Interviewer: The target is the bacterial XisI protein: MDKMILYRQNIKRILEEYACLSTGEQEVEAQLSFDDEHGHYQLMHVGWQKQHRVYGSVIHMDLKDGKVWIQHNGTEADLAEELMAAGVAREDIVLGFRSPAVRQFTGYAAA

The starting binder is: MKKKKKLKYYPPNKITEEMIIVMKLSKILDELARELLEIKKIVTDPKDKKIVKELEEIIHKMEKELDKLERKVEEKNYNKNN

The two are predicted to dock like this:
């Protein structure tokens, strides 16, 4: 079994769980965008809270070169810990929202 | 003087003072990490290696705390700002 298939399933499961838990406003949608071809996986909130526009990424993860890149985390959750709990190896997680220099010190993979 | 603005046409992402602080902290962290990586290239003395290791732990802890702060600021913008 290719670990990329397993990691892809883990990413989707996590995003689907947040999509189900995060919608509390009737006019705000949780929108999943899964691009298996390029390894891009995103959860967005899109809509309106009264007269305020709600538009933005909630979570963005990429699967590239056998590793899971956390590109954006707009939640209070520690997504790296959740990925490890789901079965992603620590050495296969990259904090993509950190610069290459800082990634040398995160305890996760640098690239 | 100011243009009349409507929600439909207004750029949606105002940068808050909290976000400015987080961005500045992120830049400081990056500069510290870059400097420490340069220092690691030249350190050979065991006493200096011990200091470098302590600095690595400090940077690691700084990253952890910045991550917590960033997550709290991001959640407020999407989930808790009424």
């Amino acid at each position: 079994m290719d670990k990329m298939i397993l990691y892809r399933q883990n990413i989707k499961r996590i995003l689907e769980e947040y999509a189900c838990l995060s919608t509390g406003e009737q006019e705000v949608e949780a929108q999943l965008s899964f691009d298996d071809e390029h390894g891009h996986y995103q959860l967005m909130h899109v809509g309106w809270q009264k007269q305020h526009r709600v538009y933005g990424s909630v979570i963005h993860m990429d699967l590239k070169d056998g590793k899971v890149w956390i590109q954006h985390n707009g939640t209070e959750a520690d997504l790296a810990e959740e990925l490890m709990a789901a079965g992603v190896a620590r050495e296969d997680i990259v904090l993509g929202f950190r610069s290459p220099a800082v990634r040398q010190f995160t305890g996760y993979a640098a690239a | 003087m100011k243009k009349k603005k409507k929600l439909k046409y207004y750029p949606p992402n105002k940068i808050t003072e909290e976000m400015i602080i987080v961005m500045k902290l992120s830049k400081i962290l990056d500069e510290l990490a870059r400097e420490l990586l340069e220092i690691k290239k030249i350190v050979t003395d065991p006493k200096d290696k011990k200091i470098v290791k302590e600095l690595e732990e400090i940077i690691h802890k700084m990253e952890k705390e910045l991550d917590k702060l960033e997550r709290k600021v991001e959640e407020k913008n999407y989930n808790k700002n009424n």

Designer: All structures and binding effects here come from computation rather than experiment.

Interviewer: What comes of giving the binder arginine in place of Asp30, glycine in place of Ala33, phenylalanine in place of Leu37 and alanine in place of Tyr78?

Designer: The predicted effect is strongly negative, so the start remains our reference, the best design so far. In its first helix, Asp30 hydrogen-bonds to target Ser99, while Ala33 and Leu37 rest against target Ala101 and Phe105. The variant has no reliable pose, and no single mutation can be blamed.

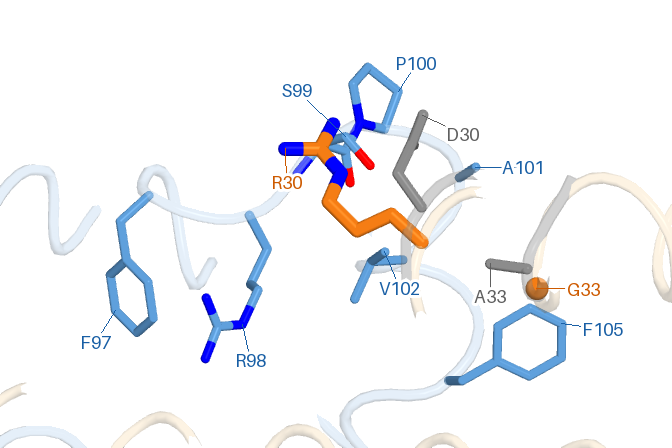
Arginine in place of Asp30 and glycine in place of Ala33, overlaid on the earlier pose near target Ser99 and Phe105, with old side chains gray, new ones orange and target residues blue. The close-ups each come from a single predicted structure, whose polar contacts are dashed; the text counts only contacts that most of the models share.

Interviewer: And phenylalanine in place of both Leu29 and Leu37?

Designer: That has a negative predicted effect. Leu29 normally touches target Val102, and Leu37 meets target Ala101, Gln104 and Phe105. The rings may be too bulky, though the variant's placement is uncertain.

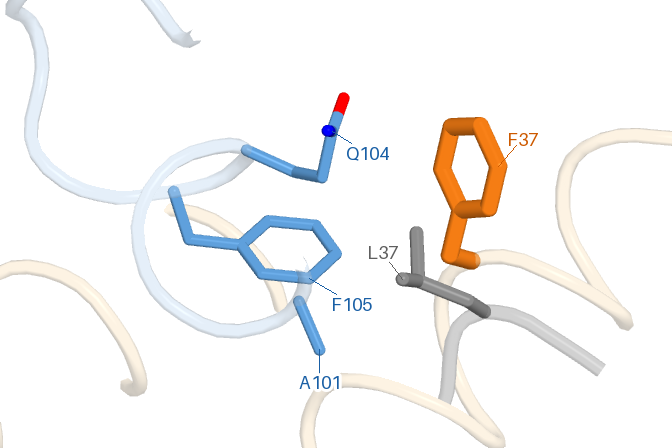
Phenylalanine in place of Leu37, with target Ala101, Gln104 and Phe105.

Interviewer: How about arginine in place of Lys4 and glutamine in place of Arg34?

Designer: The predicted effect is positive, making this the reference. Position 4 has no lasting contact either way, and position 34 still only grazes target Ala101. The binder shifts and its Asn82 loses a hydrogen bond to target Gln49, so the contacts don't explain the gain.

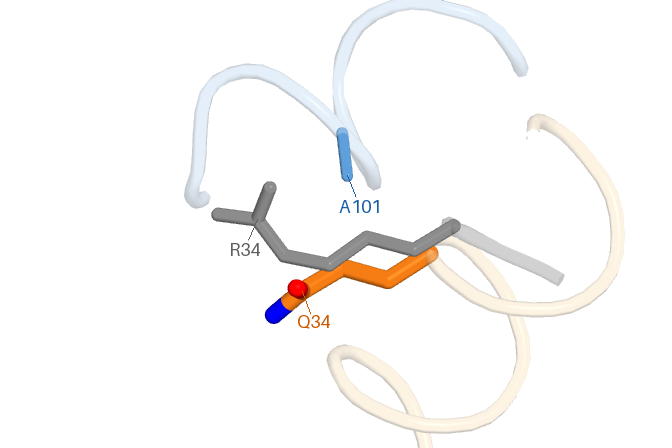
Glutamine in place of Arg34, near target Ala101.

Interviewer: What does alanine in place of Glu56 do?

Designer: Its predicted effect is positive, and it joins the reference. Both residues touch target Phe105 from the second helix, though the pose moves. A small nonpolar group probably suits that ring better than a carboxylate, which prefers water.

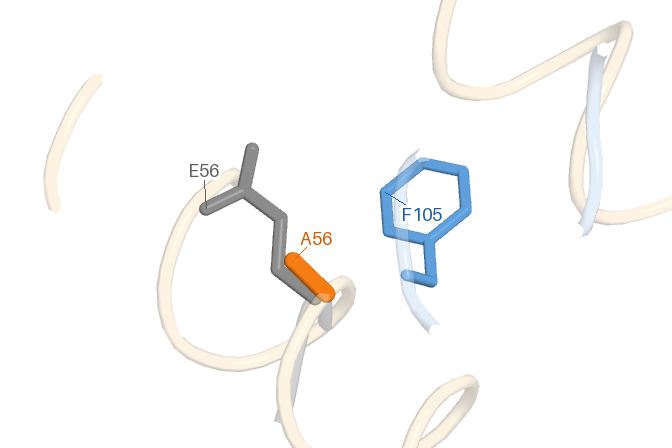
Alanine in place of Glu56, beside target Phe105.

Interviewer: What about glutamate in place of Ala33, histidine in place of Leu37, and phenylalanine in place of both Leu36 and Glu75?

Designer: Together their predicted effect is strongly negative, with no dependable pose. Binder Ala33, Leu36 and Leu37 all gather around target Phe105, so polar groups at 33 and 37 may spoil a hydrophobic patch.

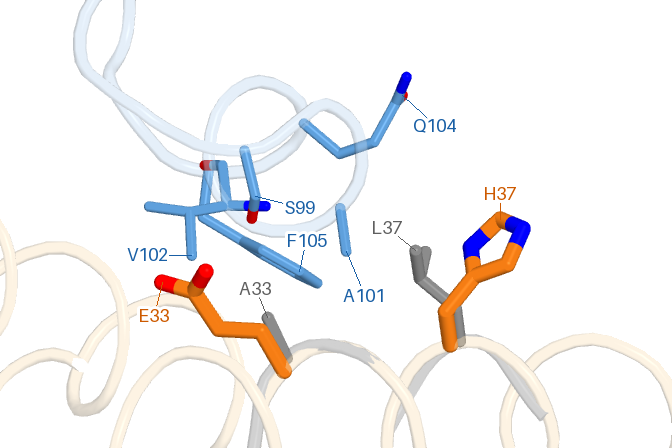
Glutamate in place of Ala33 and histidine in place of Leu37, overlaid on the earlier pose near target Ala101 and Phe105.

Interviewer: And lysine in place of His60?

Designer: The predicted effect is neutral, so the reference stands. Histidine hydrogen-bonds to the backbone of target Phe105 and Thr106, whereas lysine lies against both, perhaps an even trade. Binder Arg71 also loses its packing against target Asp78.

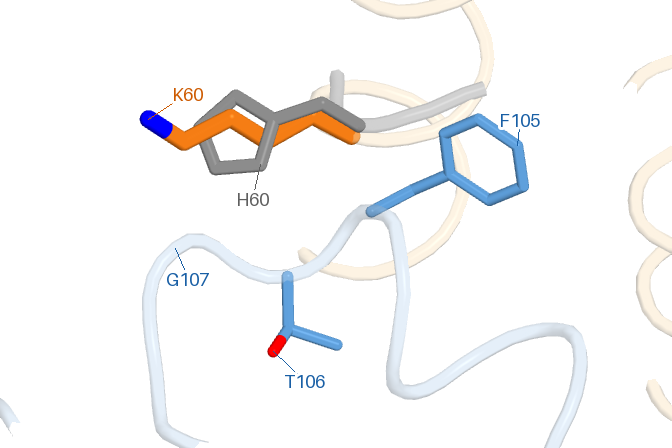
Lysine in place of His60, with target Phe105 and Thr106.

Interviewer: How does the round with phenylalanine in place of Tyr10 and serine in place of Glu63 go?

Designer: The predicted effect is negative. Phe10 gains a backbone hydrogen bond with target Gly74, but short Ser63 gives up glutamate's salt bridge to target Arg98 and hardly reaches target Thr106. That loss plausibly dominates, even though binder Asp67 now pairs with the arginine.

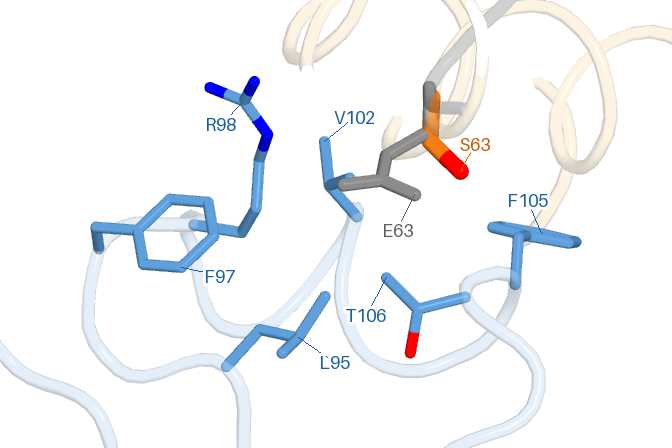
Serine in place of Glu63, near target Arg98 and Thr106.

Interviewer: What of arginine in place of Glu75?

Designer: It is predicted to be neutral and isn't kept. Glu75 sits near the like-charged target Glu76, and arginine turns that into a salt bridge. The more attractive pairing brings no evident benefit, which the contacts leave unexplained.

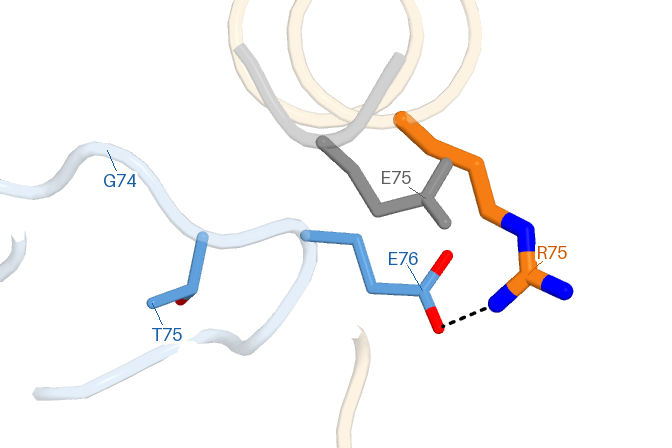
Arginine in place of Glu75, beside target Glu76.

Interviewer: And lysine in place of Glu35?

Designer: Here the predicted effect is negative. Neither residue keeps any contact with the target from this first-helix position, so the interface offers no direct reason.

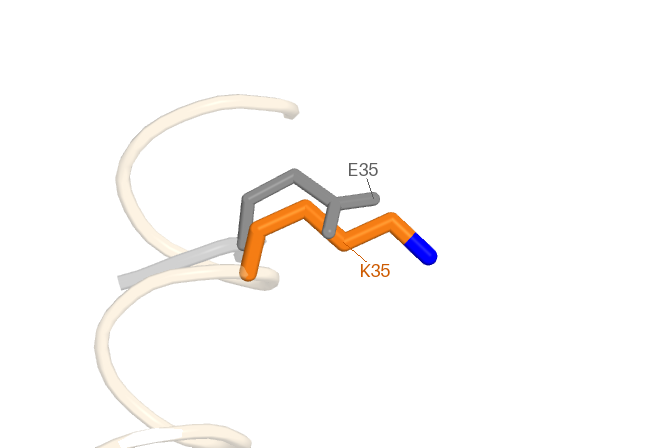
Lysine in place of Glu35, with no target residue close enough to draw.

Interviewer: What follows from leucine in place of Ala33, histidine in place of Arg71, and serine in place of both Glu63 and Glu74?

Designer: A strongly negative predicted effect, and no trustworthy pose. The reference's Arg71 lies along target Glu76, Ala77 and Asp78, hydrogen-bonding to the backbone. Shorter, mostly uncharged histidine may suit that acidic loop poorly, but crowding at 33 or losing Glu63's salt bridge could also matter.

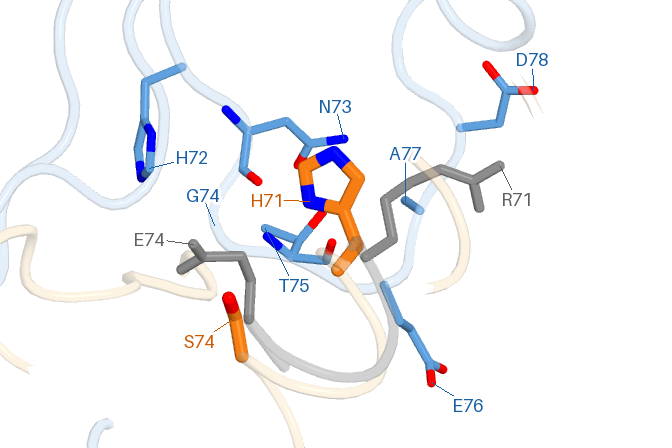
Histidine in place of Arg71 and serine in place of Glu74, overlaid on the earlier pose along target His72 to Asp78.

Interviewer: Suppose we have valine in place of Ala33, aspartate in place of Glu63, phenylalanine in place of Leu66 and leucine in place of Arg71?

Designer: The predicted effect is again strongly negative, and the binder can't be placed reliably. Its Glu63 and Leu66 both meet target Arg98 in the reference, and a shorter acid and a bigger ring may fit badly there. Position 33 also grows and 71 loses its charge, so the cause is unresolved.

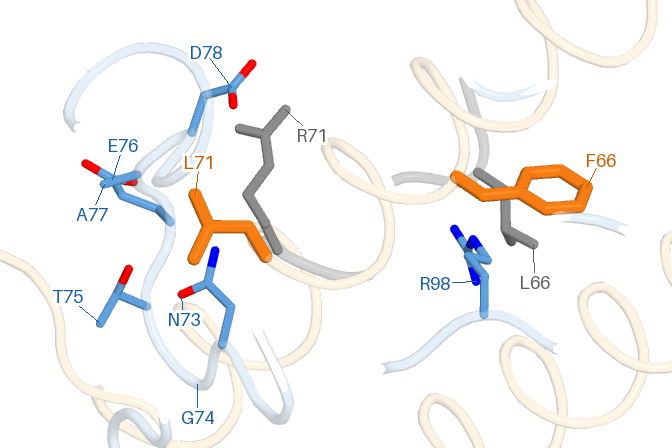
Leucine in place of Arg71 and phenylalanine in place of Leu66, overlaid on the earlier pose near target Glu76, Asp78 and Arg98.

Interviewer: How does alanine in place of Glu74 fare?

Designer: With a positive predicted effect, it enters the reference. Glutamate only brushes target His72 through Thr75, while alanine settles against target Thr75, and binder Tyr10 now meets target Gly74. Removing bulk and charge probably allows a closer fit.

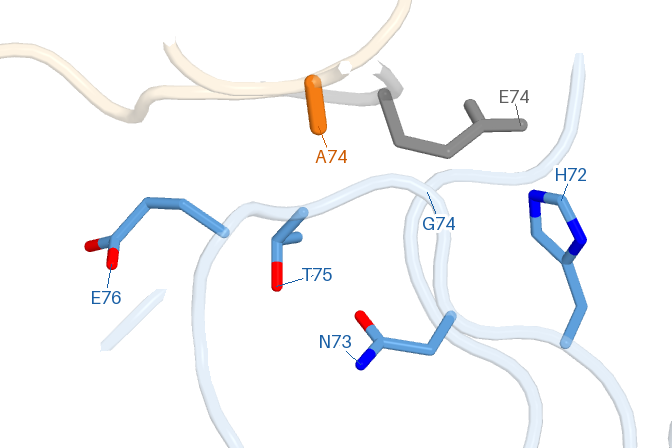
Alanine in place of Glu74, with target Gly74 and Thr75.

Interviewer: And threonine in place of Pro12 with glutamine in place of Glu63?

Designer: The pair's predicted effect is strongly negative, leaving no convincing pose. In the reference, the loop residue Pro12 touches target Gly56 and Glu63 pairs with target Arg98. Losing proline's rigidity, glutamate's charge or both could be responsible.

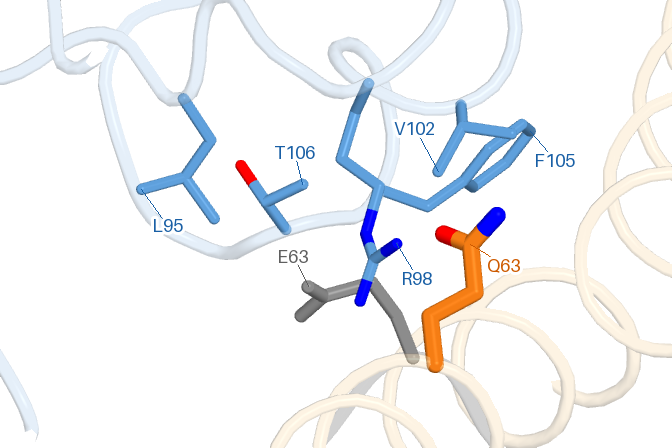
Glutamine in place of Glu63, overlaid on the earlier pose near target Arg98 and Thr106.

Interviewer: What about glutamate in place of Lys27, lysine in place of His60, serine in place of Asp67 and isoleucine in place of Val73?

Designer: This round's predicted effect is positive, and all four mutations carry forward. Asp67 sits near the like-charged target Asp78, and serine removes that pairing while hydrogen-bonding to target Arg98. Lys60 again swaps hydrogen bonds for packing, positions 27 and 73 make no stable contact, and binder Arg4 and Leu7 leave target Leu21. Since Lys60 alone is neutral, Ser67 is a plausible contributor, but it is never isolated.

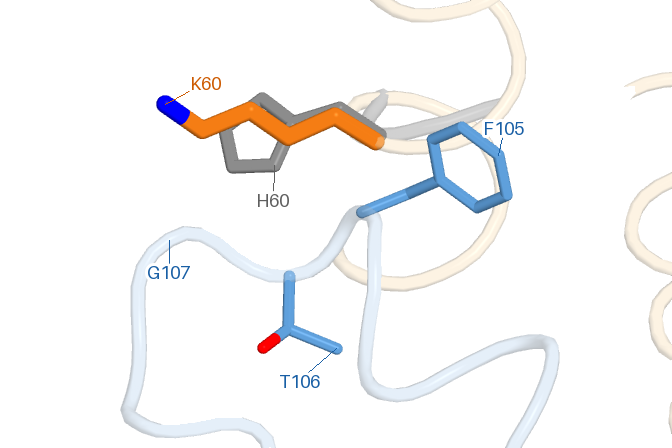
Lysine in place of His60, near target Phe105, Thr106 and Gly107.

Interviewer: What happens with lysine in place of Tyr9, asparagine in place of Asp30, tryptophan in place of Leu66 and tyrosine in place of Glu70?

Designer: The predicted effect is strongly negative, without a credible pose. The reference's Tyr9 nestles against target Thr23, His45 and Val54, and its Asp30 bonds to target Ser99. Its Leu66 and Glu70 hold target Arg98 by packing and a salt bridge. Several anchors are probably disturbed together.

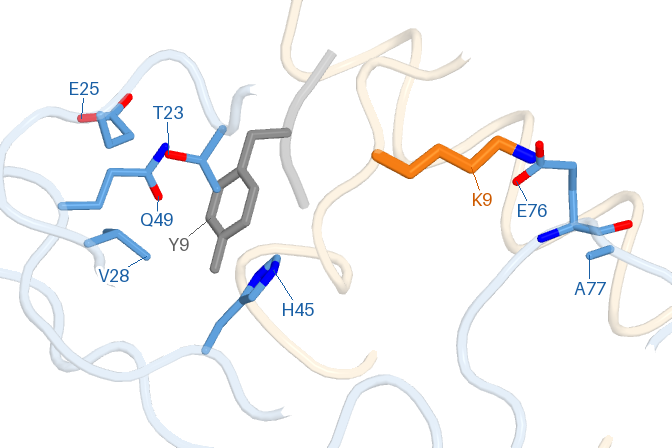
Lysine in place of Tyr9, overlaid on the earlier pose near target Thr23 and His45.

Interviewer: And isoleucine in place of Tyr10 with tryptophan in place of Asn77?

Designer: Their predicted effect is positive, so both join the reference. Tyr10 has no persistent contact at this stage, whereas Ile10 touches target Gly74 and bonds to it backbone to backbone. Binder Leu7 and Pro12 gain contacts with target Leu21 and Ser57 respectively, although binder Tyr9 loses its hydrogen bond to target His45. Neither residue at 77 holds a contact, but the credit can't be divided.

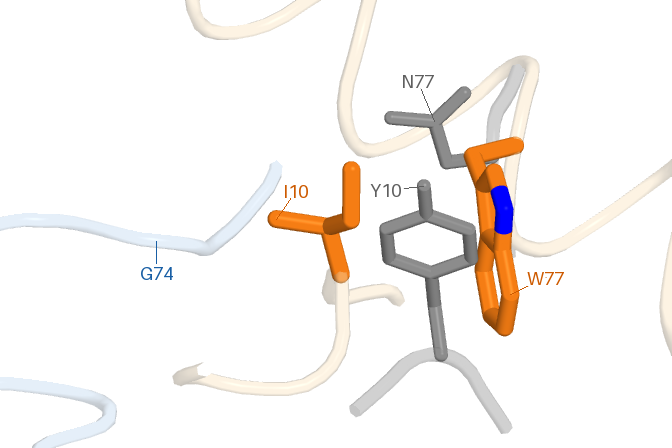
Isoleucine in place of Tyr10 and tryptophan in place of Asn77, with target Gly74 and the old binder overlaid on the new pose.

Interviewer: Which design is best overall?

Designer: That one, predicted to be far better than the start, with a confidently modelled interface: MKKRKKLKYIPPNKITEEMIIVMKLSEILDELAQELLEIKKIVTDPKDKKIVKELAEIIKKMEKELSKLERKIAEKWYNKNN

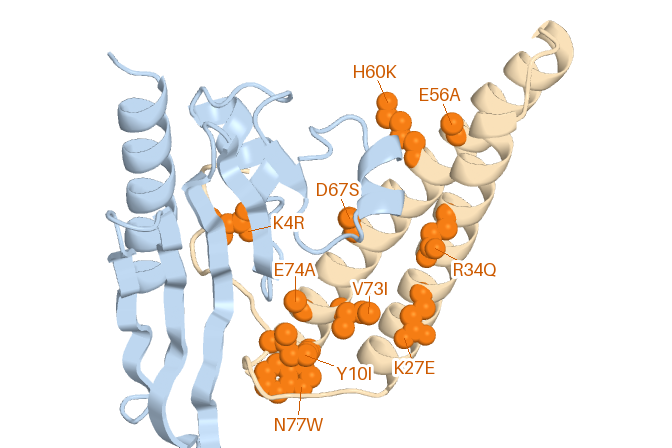
The whole final complex, target pale blue and binder pale orange, with side chains that differ from the start as orange spheres.

Interviewer: So what does this target want from a binder?

Designer: The predictions favor nonpolar cover for target Val102 and Phe105, supplied by binder leucines 29, 36 and 37, Ile59, and small alanines at 33 and 56, with Asp30 bonding to target Ser99 alongside. Around target Arg98, they favor binder glutamates at 63 and 70, with Leu66 and Ser67.

Along the target's loop from Gly74 to Asp78, they favor a small binder residue at 74, and the best design pairs Arg4 and Arg71 with the acids there. The binder's own loop adds backbone hydrogen bonds from Leu7, Lys8 and Ile10, plus packing from Tyr9 and Pro12.

They disfavor lysine at binder position 35. They also lean against changing Ala33, putting rings at 37 or 66, shortening or neutralizing Glu63, and replacing Arg71, though those warnings all rest on combined mutations.